# Substitutions in a minibinder against a PilT domain protein

The target is a PilT domain protein from Spirochaetota: MIIVLDASGAVEAALDREKGKQILDLLKVADITISPDIFISEATNVFWKYRKFSQFNDEICLKGIEFCINLIDDFVDSNNLWRESYFEGIKNQSSTYDMFYLVTARRNGAMLVTMDKKLNSIAKQYGIPIIEN

The starting design is an 80-residue, three-helix minibinder: NEEIKELLKRVLKGLIEKIEEIAEEDKNDIVDKMLEIAEELLEEIEKGDVDIEEIAKKVKKLKIAFRAYNFESFNRVKSQ

The predicted pose of the binder on its target:
């Protein structure tokens, strides 16, 4: 089984939120966990916001980013994804950032793990396996 | 069979790179052991003539151990 994990799913696990344990358990049974490399910038930005708007210090944020990145076994080059992701974003009236994950999952026959409700709905419409509530 | 070997190599190469980065900052026996295991598993796959199912089980075990190490490391920082 191949999993595509987005930044929201990784942060859910990192901060031990409601779905965090379920996500980590899924990663244990996966043969490989992949993500488009835009994951790195998105995860970095999430913790940059925590540094600015919460009580997290640099040490916590850097370790949090590292934890998220280390959940991904291999990154897919976004340079190979951008054209299809653009058109899917137009078609689905959705962020192209989200479509990088969708396209990665579709191309690899992967399960998409995300906390984004709209992205889950789109993935379901395409028959891409998702995490169940 | 050859697809599974490529997958396991991708995972192990990624693990080795990540563990080496941690070893530069966190010198301890657990990190050193994980690195040794990852390098041995990669070497076994590259030599050929391997039990792929057994190697895959060992790679999964190593990934779980690495993830647990990272989670504990992160939690220690959060609790300071």
């Amino acid at each position: 089984m191949i999993i595509v994990l987005d930044a929201s799913g990784a942060v859910e696990a990192a901060l031990d939120r409601e779905k965090g344990k379920q996500i980590l358990d899924l990663l244990k049974v996966a043969d490989i966990t992949i993500s488009p490399d835009i994951f790195i910038s998105e995860a970095t930005n999430v913790f940059w916001k925590y540094r600015k708007f919460s009580q997290f210090n640099d040490e916590i944020c850097l370790k949090g980013i590292e934890f998220c990145i280390n959940l991904i076994d291999d990154f897919v080059d976004s340079n190979n994804l951008w054209r299809e992701s653009y058109f899917e974003g137009i078609k689905n009236q959705s962020s192209t950032y989200d479509m990088f994950y969708l396209v990665t999952a579709r191309r690899n026959g992967a399960m998409l793990v995300t906390m984004d409700k709209k992205l889950n709905s789109i993935a379901k419409q395409y028959g891409i396996p998702i995490i169940e509530n | 069979n050859e697809e599974i070997k490529e997958l396991l190599k991708r995972v192990l190469k990624g693990l080795i790179e990540k563990i080496e980065e941690i070893a530069e900052e966190d010198k301890n026996d657990i990190v050193d052991k994980m690195l040794e295991i990852a390098e041995e598993l990669l070497e076994e796959i590259e030599k050929g003539d391997v039990d792929i199912e057994e190697i895959a089980k060992k790679v999964k075990k190593l990934k779980i151990a690495f993830r647990a190490y990272n989670f504990e490391s992160f939690n220690r920082v959060k609790s300071q």

The site spans helical target residues, including Ala14, Leu15, Ile60, Lys63, Phe67 and Asn70, and a strand-and-loop region around Ile32 and Ile72 to Asp74. The binder meets it mainly with helices 1 and 3.

Every structure and every effect on binding here is computed, not measured. Each mutant is made from, and compared with, the best design so far, called the template.

## p.Glu21Arg

Q: Binder Glu21, in helix 1, has no steady target contact. Does p.Glu21Arg strengthen or weaken the predicted complex?

A: It strengthens it, and this mutant becomes the template. Arginine finds no steady partner either, so contacts do not explain the gain. The charge reversal may suit acidic target residues at a distance.

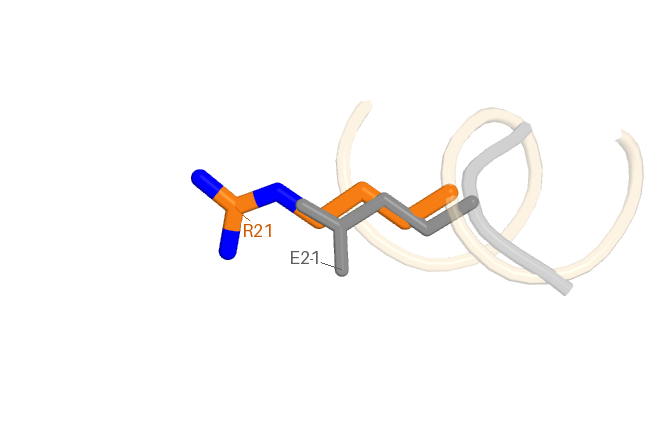
p.Glu21Arg, with the old side chain gray and the new one orange; target residues, blue in close-ups, are too distant to appear. Dashes in these pictures mark polar contacts in a single prediction; the text goes by what most predictions agree on, which may be fewer bonds.

## p.Val77Ala

Q: Binder Val77, in helix 3, rests against target Glu59, Ile60 and Lys63. Would you expect p.Val77Ala to give a stronger or weaker binder?

A: Neither; predicted binding is comparable, and the template stays. Alanine reaches the same three residues, suggesting that valine's extra bulk is dispensable.

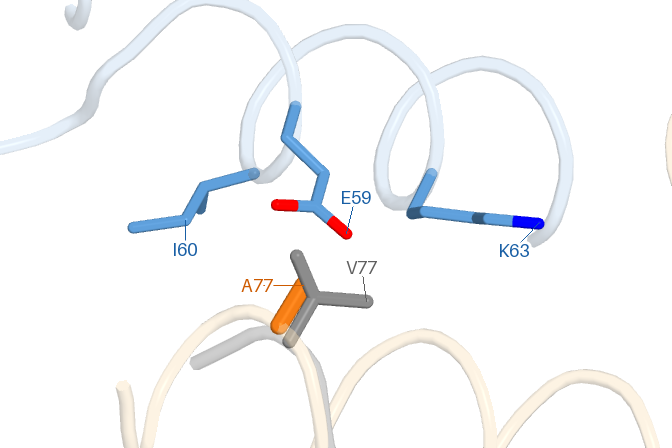
p.Val77Ala beside target Glu59, Ile60 and Lys63.

## p.Ile22Ser

Q: Binder Ile22, in helix 1, grazes target Glu66 and Asn70. Is the interaction likely to be reinforced by p.Ile22Ser?

A: No, it is likely left as is, and isoleucine stays. Serine makes no steady contact, and some binder packing elsewhere drops away, apparently at little cost.

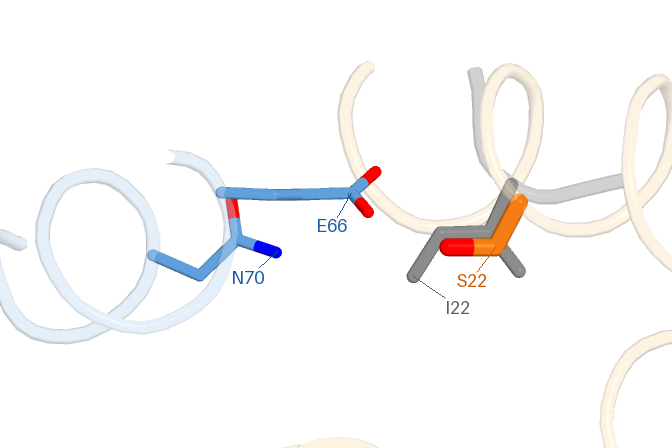
p.Ile22Ser with target Glu66 and Asn70.

## p.Phe71Leu

Q: Binder Phe71, in helix 3, lies against target Phe67. Is the p.Phe71Leu mutant predicted to bind more strongly than the template?

A: Yes, more strongly, and it becomes the template. Leucine keeps that contact, while binder Phe74 loses its own with Phe67. A smaller, more flexible hydrophobic side chain may fit better here, though the contacts do not show why.

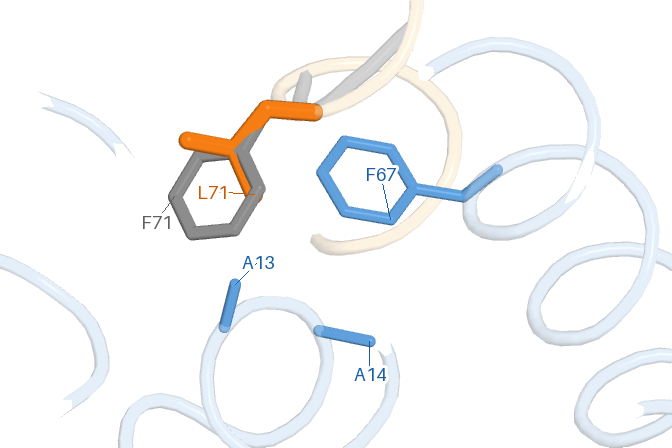
p.Phe71Leu with target Ala13, Ala14 and Phe67.

## p.Ile22Asn

Q: Binder Ile22 still only brushes target Glu66 and Asn70. Is predicted binding lost with p.Ile22Asn?

A: Yes, it declines, so isoleucine stays. Asparagine brushes the same pair, while binder Lys18 loses a hydrogen bond to the backbone of target Asp73. Polarity alone is an unlikely cause, since serine is tolerated, and the reason remains unclear.

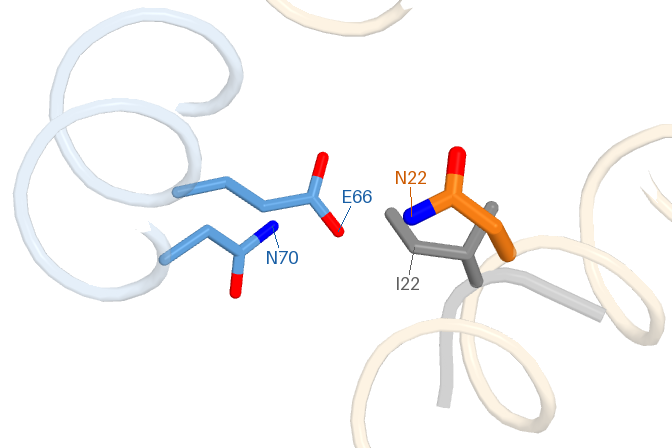
p.Ile22Asn with target Glu66 and Asn70.

## p.Arg10Thr

Q: Binder Arg10, in helix 1, contacts target Ile32 and forms a salt bridge with Asp74. Would p.Arg10Thr make predicted binding suffer?

A: No, it would hold steady, and the template is unchanged. Threonine touches only Asp74, without the salt bridge. That bridge may be worth little, or one appearing between binder Glu25 and target Lys63 may compensate.

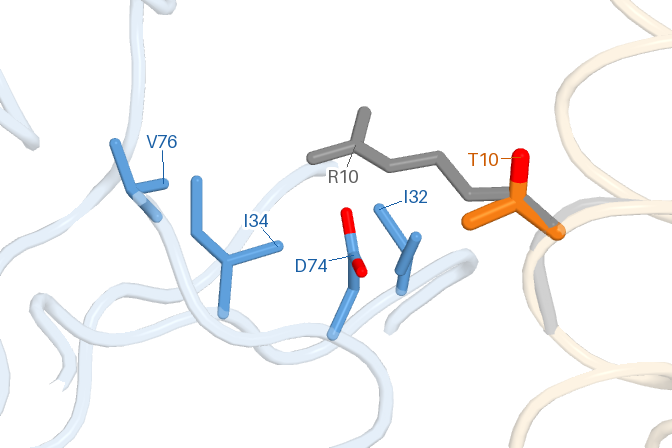
p.Arg10Thr with target Ile32, Ile34, Asp74 and Val76.

## p.Phe66Glu

Q: Binder Phe66, in helix 3, leans on target Asn70. Does p.Phe66Glu strengthen or weaken the modelled complex?

A: It weakens it, and phenylalanine stays. Glutamate hardly reaches Asn70, and among other shifts, binder Ser73 loses its hydrogen bond to target Lys63. The broad ring probably supplies packing that a charged side chain cannot.

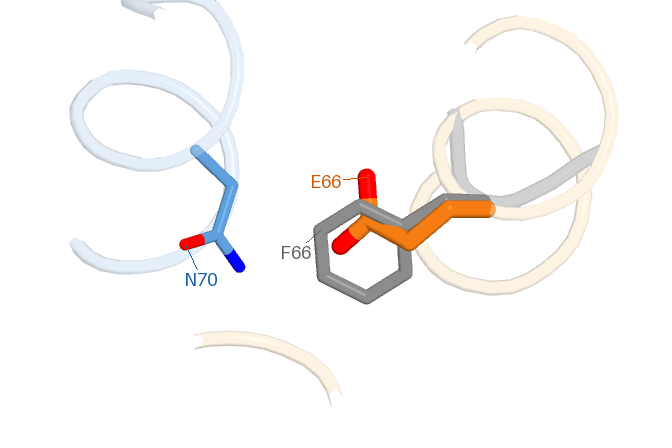
p.Phe66Glu beside target Asn70.

## p.Lys18Leu

Q: Binder Lys18, in helix 1, presses against target Asn70 and hydrogen bonds to the backbone of Ile72 and Asp73. Would you expect a stronger or weaker binder from p.Lys18Leu?

A: Much weaker in the prediction, so it is not kept. Leucine retains the Asn70 contact but makes neither hydrogen bond. It probably leaves target backbone carbonyls covered without a polar partner.

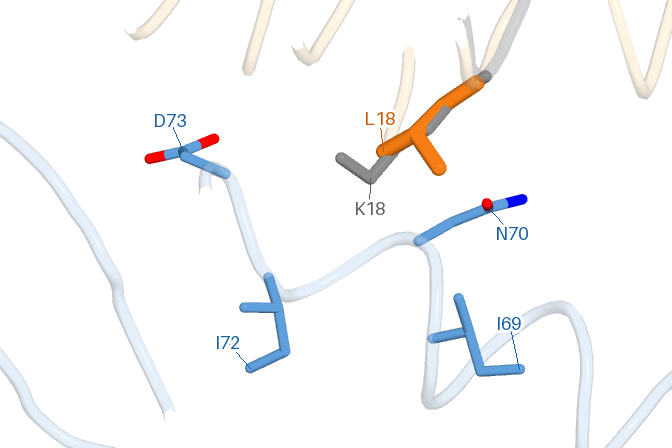
p.Lys18Leu with target Ile69, Asn70, Ile72 and Asp73.

## p.Lys18Glu

Q: Binder Lys18 has the same Asn70 contact and two backbone bonds to the target. Is p.Lys18Glu likely to reinforce the interaction?

A: No, it likely undermines it, and is set aside. Glutamate touches Asn70 but cannot donate hydrogen bonds to carbonyls, and its charge may repel target Asp73. Binder Lys60 gains contacts around target Leu27 to Ala30, which might explain why the decline is smaller than with leucine.

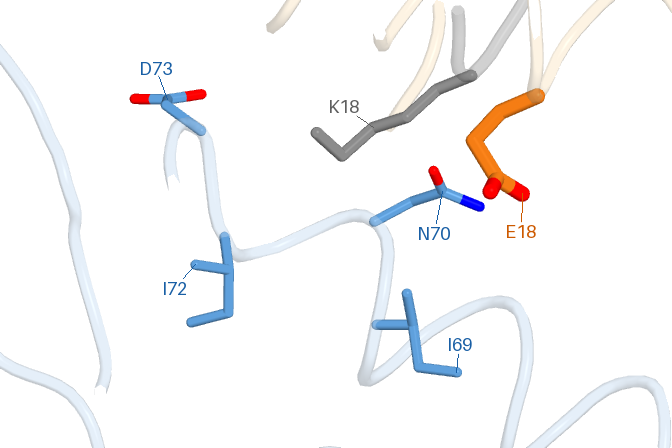
p.Lys18Glu with target Ile69, Asn70, Ile72 and Asp73.

## p.Ile22Val

Q: Binder Ile22 sits at the fringe of target Glu66 and Asn70. Is the p.Ile22Val mutant a stronger predicted binder than the template?

A: No, it is equivalent, and the template stands. Valine keeps both faint contacts, so the missing carbon seems to matter little.

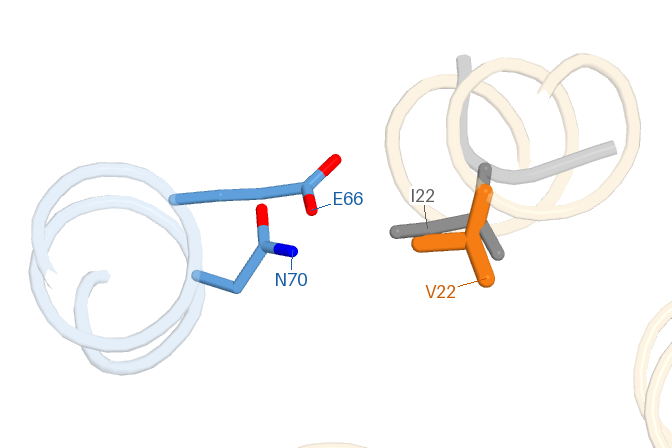
p.Ile22Val with target Glu66 and Asn70.

## p.Phe74Tyr

Q: Binder Phe74, in helix 3, nestles among target Ala14, Leu15, Ile60, Lys63 and Gly64. Is modelled binding lost with p.Phe74Tyr?

A: No, it is preserved, though phenylalanine stays. Tyrosine trades target Leu15 for Phe67 and hydrogen bonds to the backbone of Ile60. The ring presumably still fills the pocket, and the added bond brings no net gain.

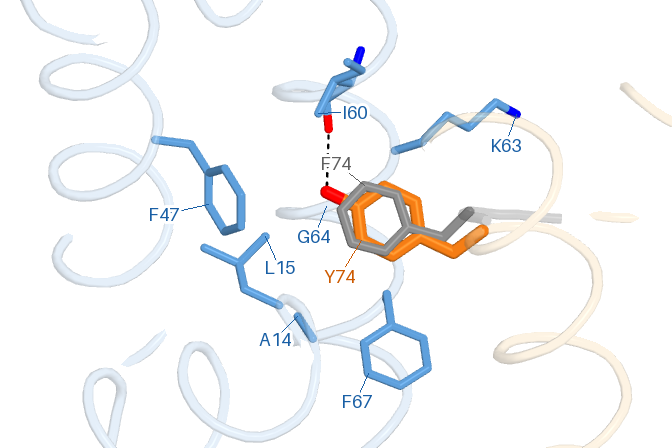
p.Phe74Tyr among target residues including Ala14, Leu15, Ile60 and Phe67.

## p.Arg10Lys

Q: Binder Arg10 touches target Ile32 and pairs with Asp74. Would predicted binding suffer with p.Arg10Lys?

A: No, it would hold steady, and arginine remains. Lysine keeps the salt bridge but loses Ile32. Taken with threonine, this suggests a permissive position.

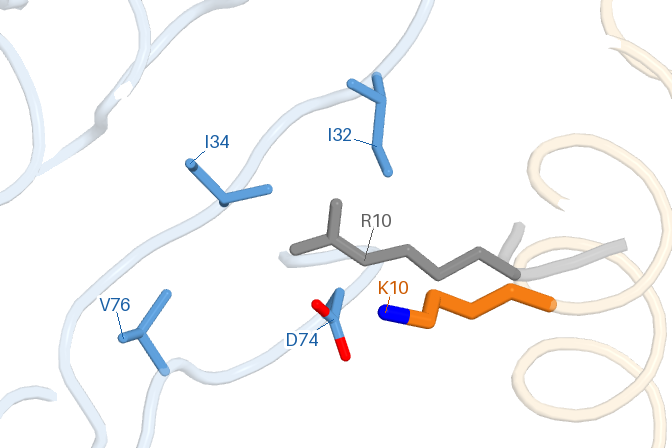
p.Arg10Lys with target Ile32, Ile34, Asp74 and Val76.

## p.Phe74Gln

Q: Binder Phe74 occupies the pocket lined by target Ala14, Leu15, Ile60, Lys63 and Gly64. Does p.Phe74Gln strengthen or weaken the predicted complex?

A: It weakens it greatly, and is dropped. Glutamine touches only target Ala14 and Phe67, with a hydrogen bond to the Ala14 backbone. Helix 1 also loses packing. One polar bond apparently cannot replace a ring's broad hydrophobic contact.

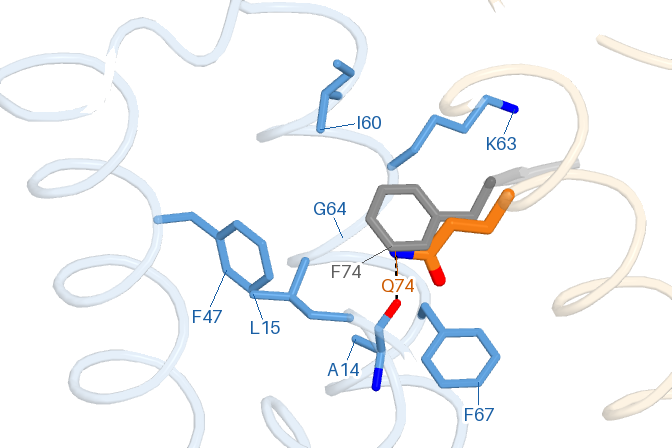
p.Phe74Gln among target residues including Ala14, Leu15, Ile60 and Phe67.

## p.Gln80Trp

Q: Binder Gln80, the last residue of the chain, just reaches target Glu59. Would you expect p.Gln80Trp to give a stronger or weaker binder?

A: Weaker, by prediction, so glutamine stays. Tryptophan finds no steady target contact, and its large ring may simply remain exposed. The contacts say little more about the decline.

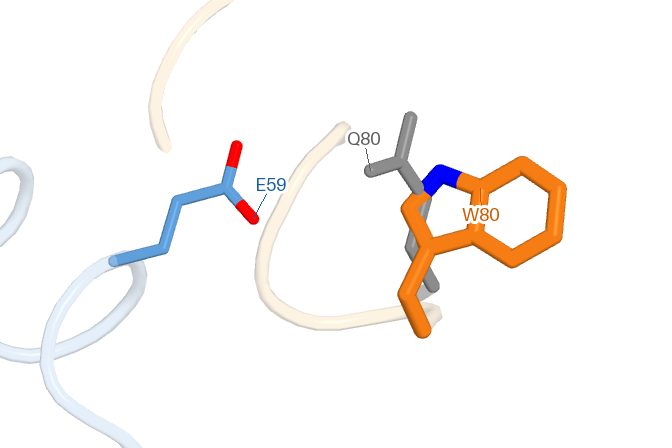
p.Gln80Trp near target Glu59.

## p.Lys18Gln

Q: Binder Lys18 lies on target Asn70 and bonds to the backbone of Ile72 and Asp73. Is the interaction likely to be reinforced by p.Lys18Gln?

A: Yes, likely reinforced, and this mutant becomes the template. Glutamine keeps the Asn70 contact and the Ile72 bond, giving up the Asp73 bond. Like lysine, and unlike leucine or glutamate, it can donate a hydrogen bond. Its advantage may be that a neutral amide is easier to bury than a charge.

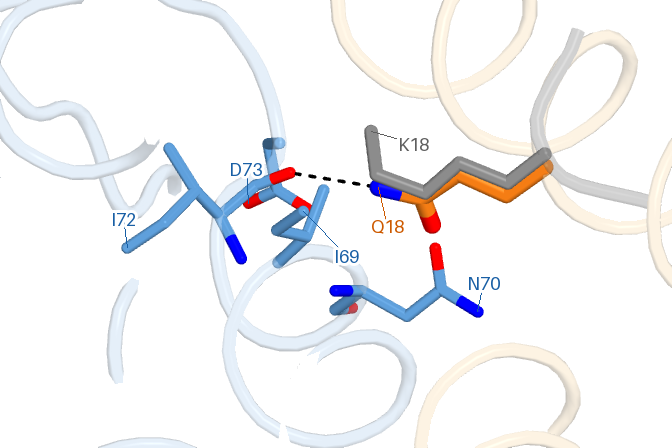
p.Lys18Gln with target Ile69, Asn70, Ile72 and Asp73.

## p.Ile4Leu

Q: Binder Ile4, early in helix 1, makes no lasting target contact. Is the p.Ile4Leu mutant predicted to bind more strongly than the template?

A: No, it is equivalent, and isoleucine stays. Leucine also remains clear of the target, so this conservative exchange probably goes unfelt at the interface.

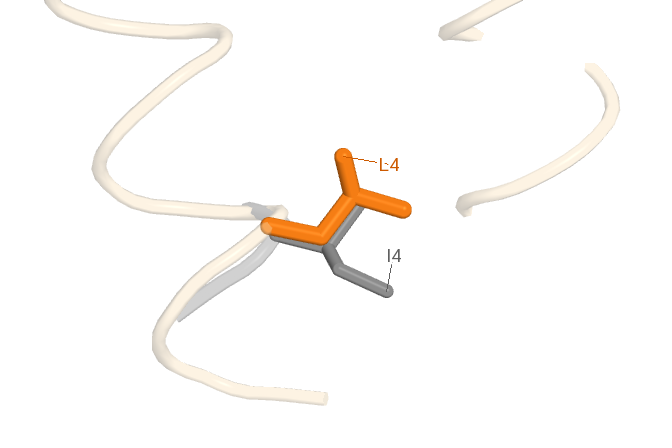
p.Ile4Leu, with no target residue close enough to draw.

## p.Glu39Gln

Q: Binder Glu39, in helix 2, has no steady partner on the target. Is predicted binding lost with p.Glu39Gln?

A: No, it is preserved, and the template is unchanged. Glutamine has no partner either, and removing this charge seems immaterial.

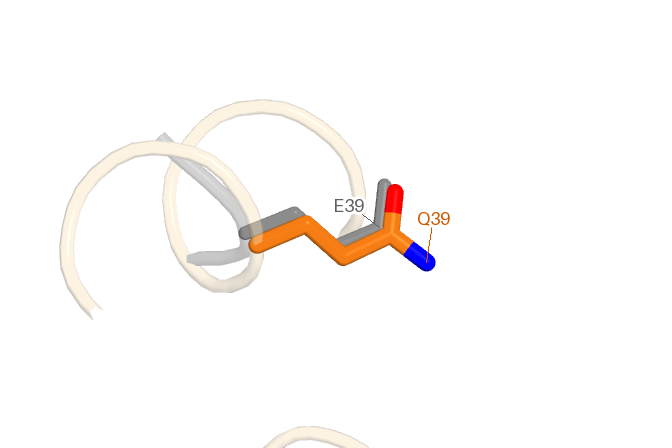
p.Glu39Gln, with no target residue close enough to draw.

## p.Asn70Ser

Q: Binder Asn70, in helix 3, rests on target Phe67. Would p.Asn70Ser make modelled binding suffer?

A: No, it would hold steady, and asparagine stays. Serine gives up Phe67 and hydrogen bonds to the target's own Asn70, while binder Gln18 adds a bond to the backbone of target Ile69. The gains and losses appear to cancel.

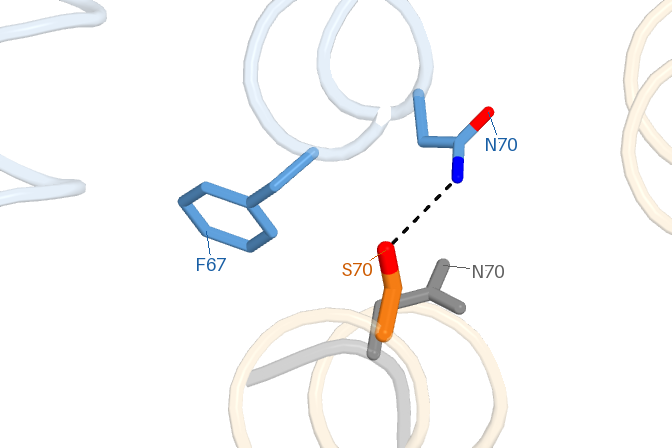
p.Asn70Ser with target Phe67 and Asn70.

## What this target wants from a binder

The best design carries p.Glu21Arg, p.Phe71Leu and p.Lys18Gln. Its predicted binding is far better than that of the starting design, and its interface is modelled with confidence.

Its sequence is: NEEIKELLKRVLKGLIEQIERIAEEDKNDIVDKMLEIAEELLEEIEKGDVDIEEIAKKVKKLKIAFRAYNLESFNRVKSQ

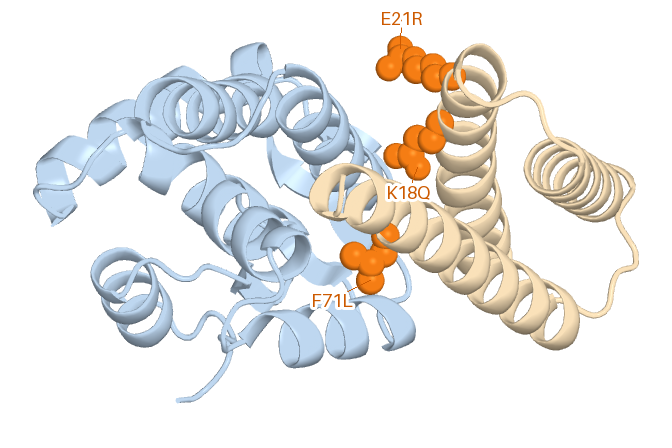
The final complex, with the target pale blue, the binder pale orange and the side chains that differ from the start as orange spheres.

The predictions favor an aromatic ring at binder position 74, either phenylalanine or tyrosine, in the pocket around target Ala14 and Ile60. At binder position 18 they favor a hydrogen bond donor for the backbone of target Ile72, with glutamine ahead of lysine. These two positions show the largest losses. Leucine is preferred at binder position 71, against target Phe67, as is phenylalanine at 66, against target Asn70. Arginine outperforms glutamate at 21 without steady contact.

Binder Leu7 and Val11 also cover target Ile32, Arg67 holds target Leu27 and Leu71, and binder Glu25 and Lys63 form salt bridges with target Lys63 and Asp73, respectively. None of these is tested by substitution. Binder positions 4, 10, 39, 70 and 77 tolerate the changes tried, and 22 accepts serine or valine.

The predictions argue most strongly against leucine at binder position 18 and glutamine at 74. They also disfavor glutamate at 18 or 66, asparagine at 22 and tryptophan at 80.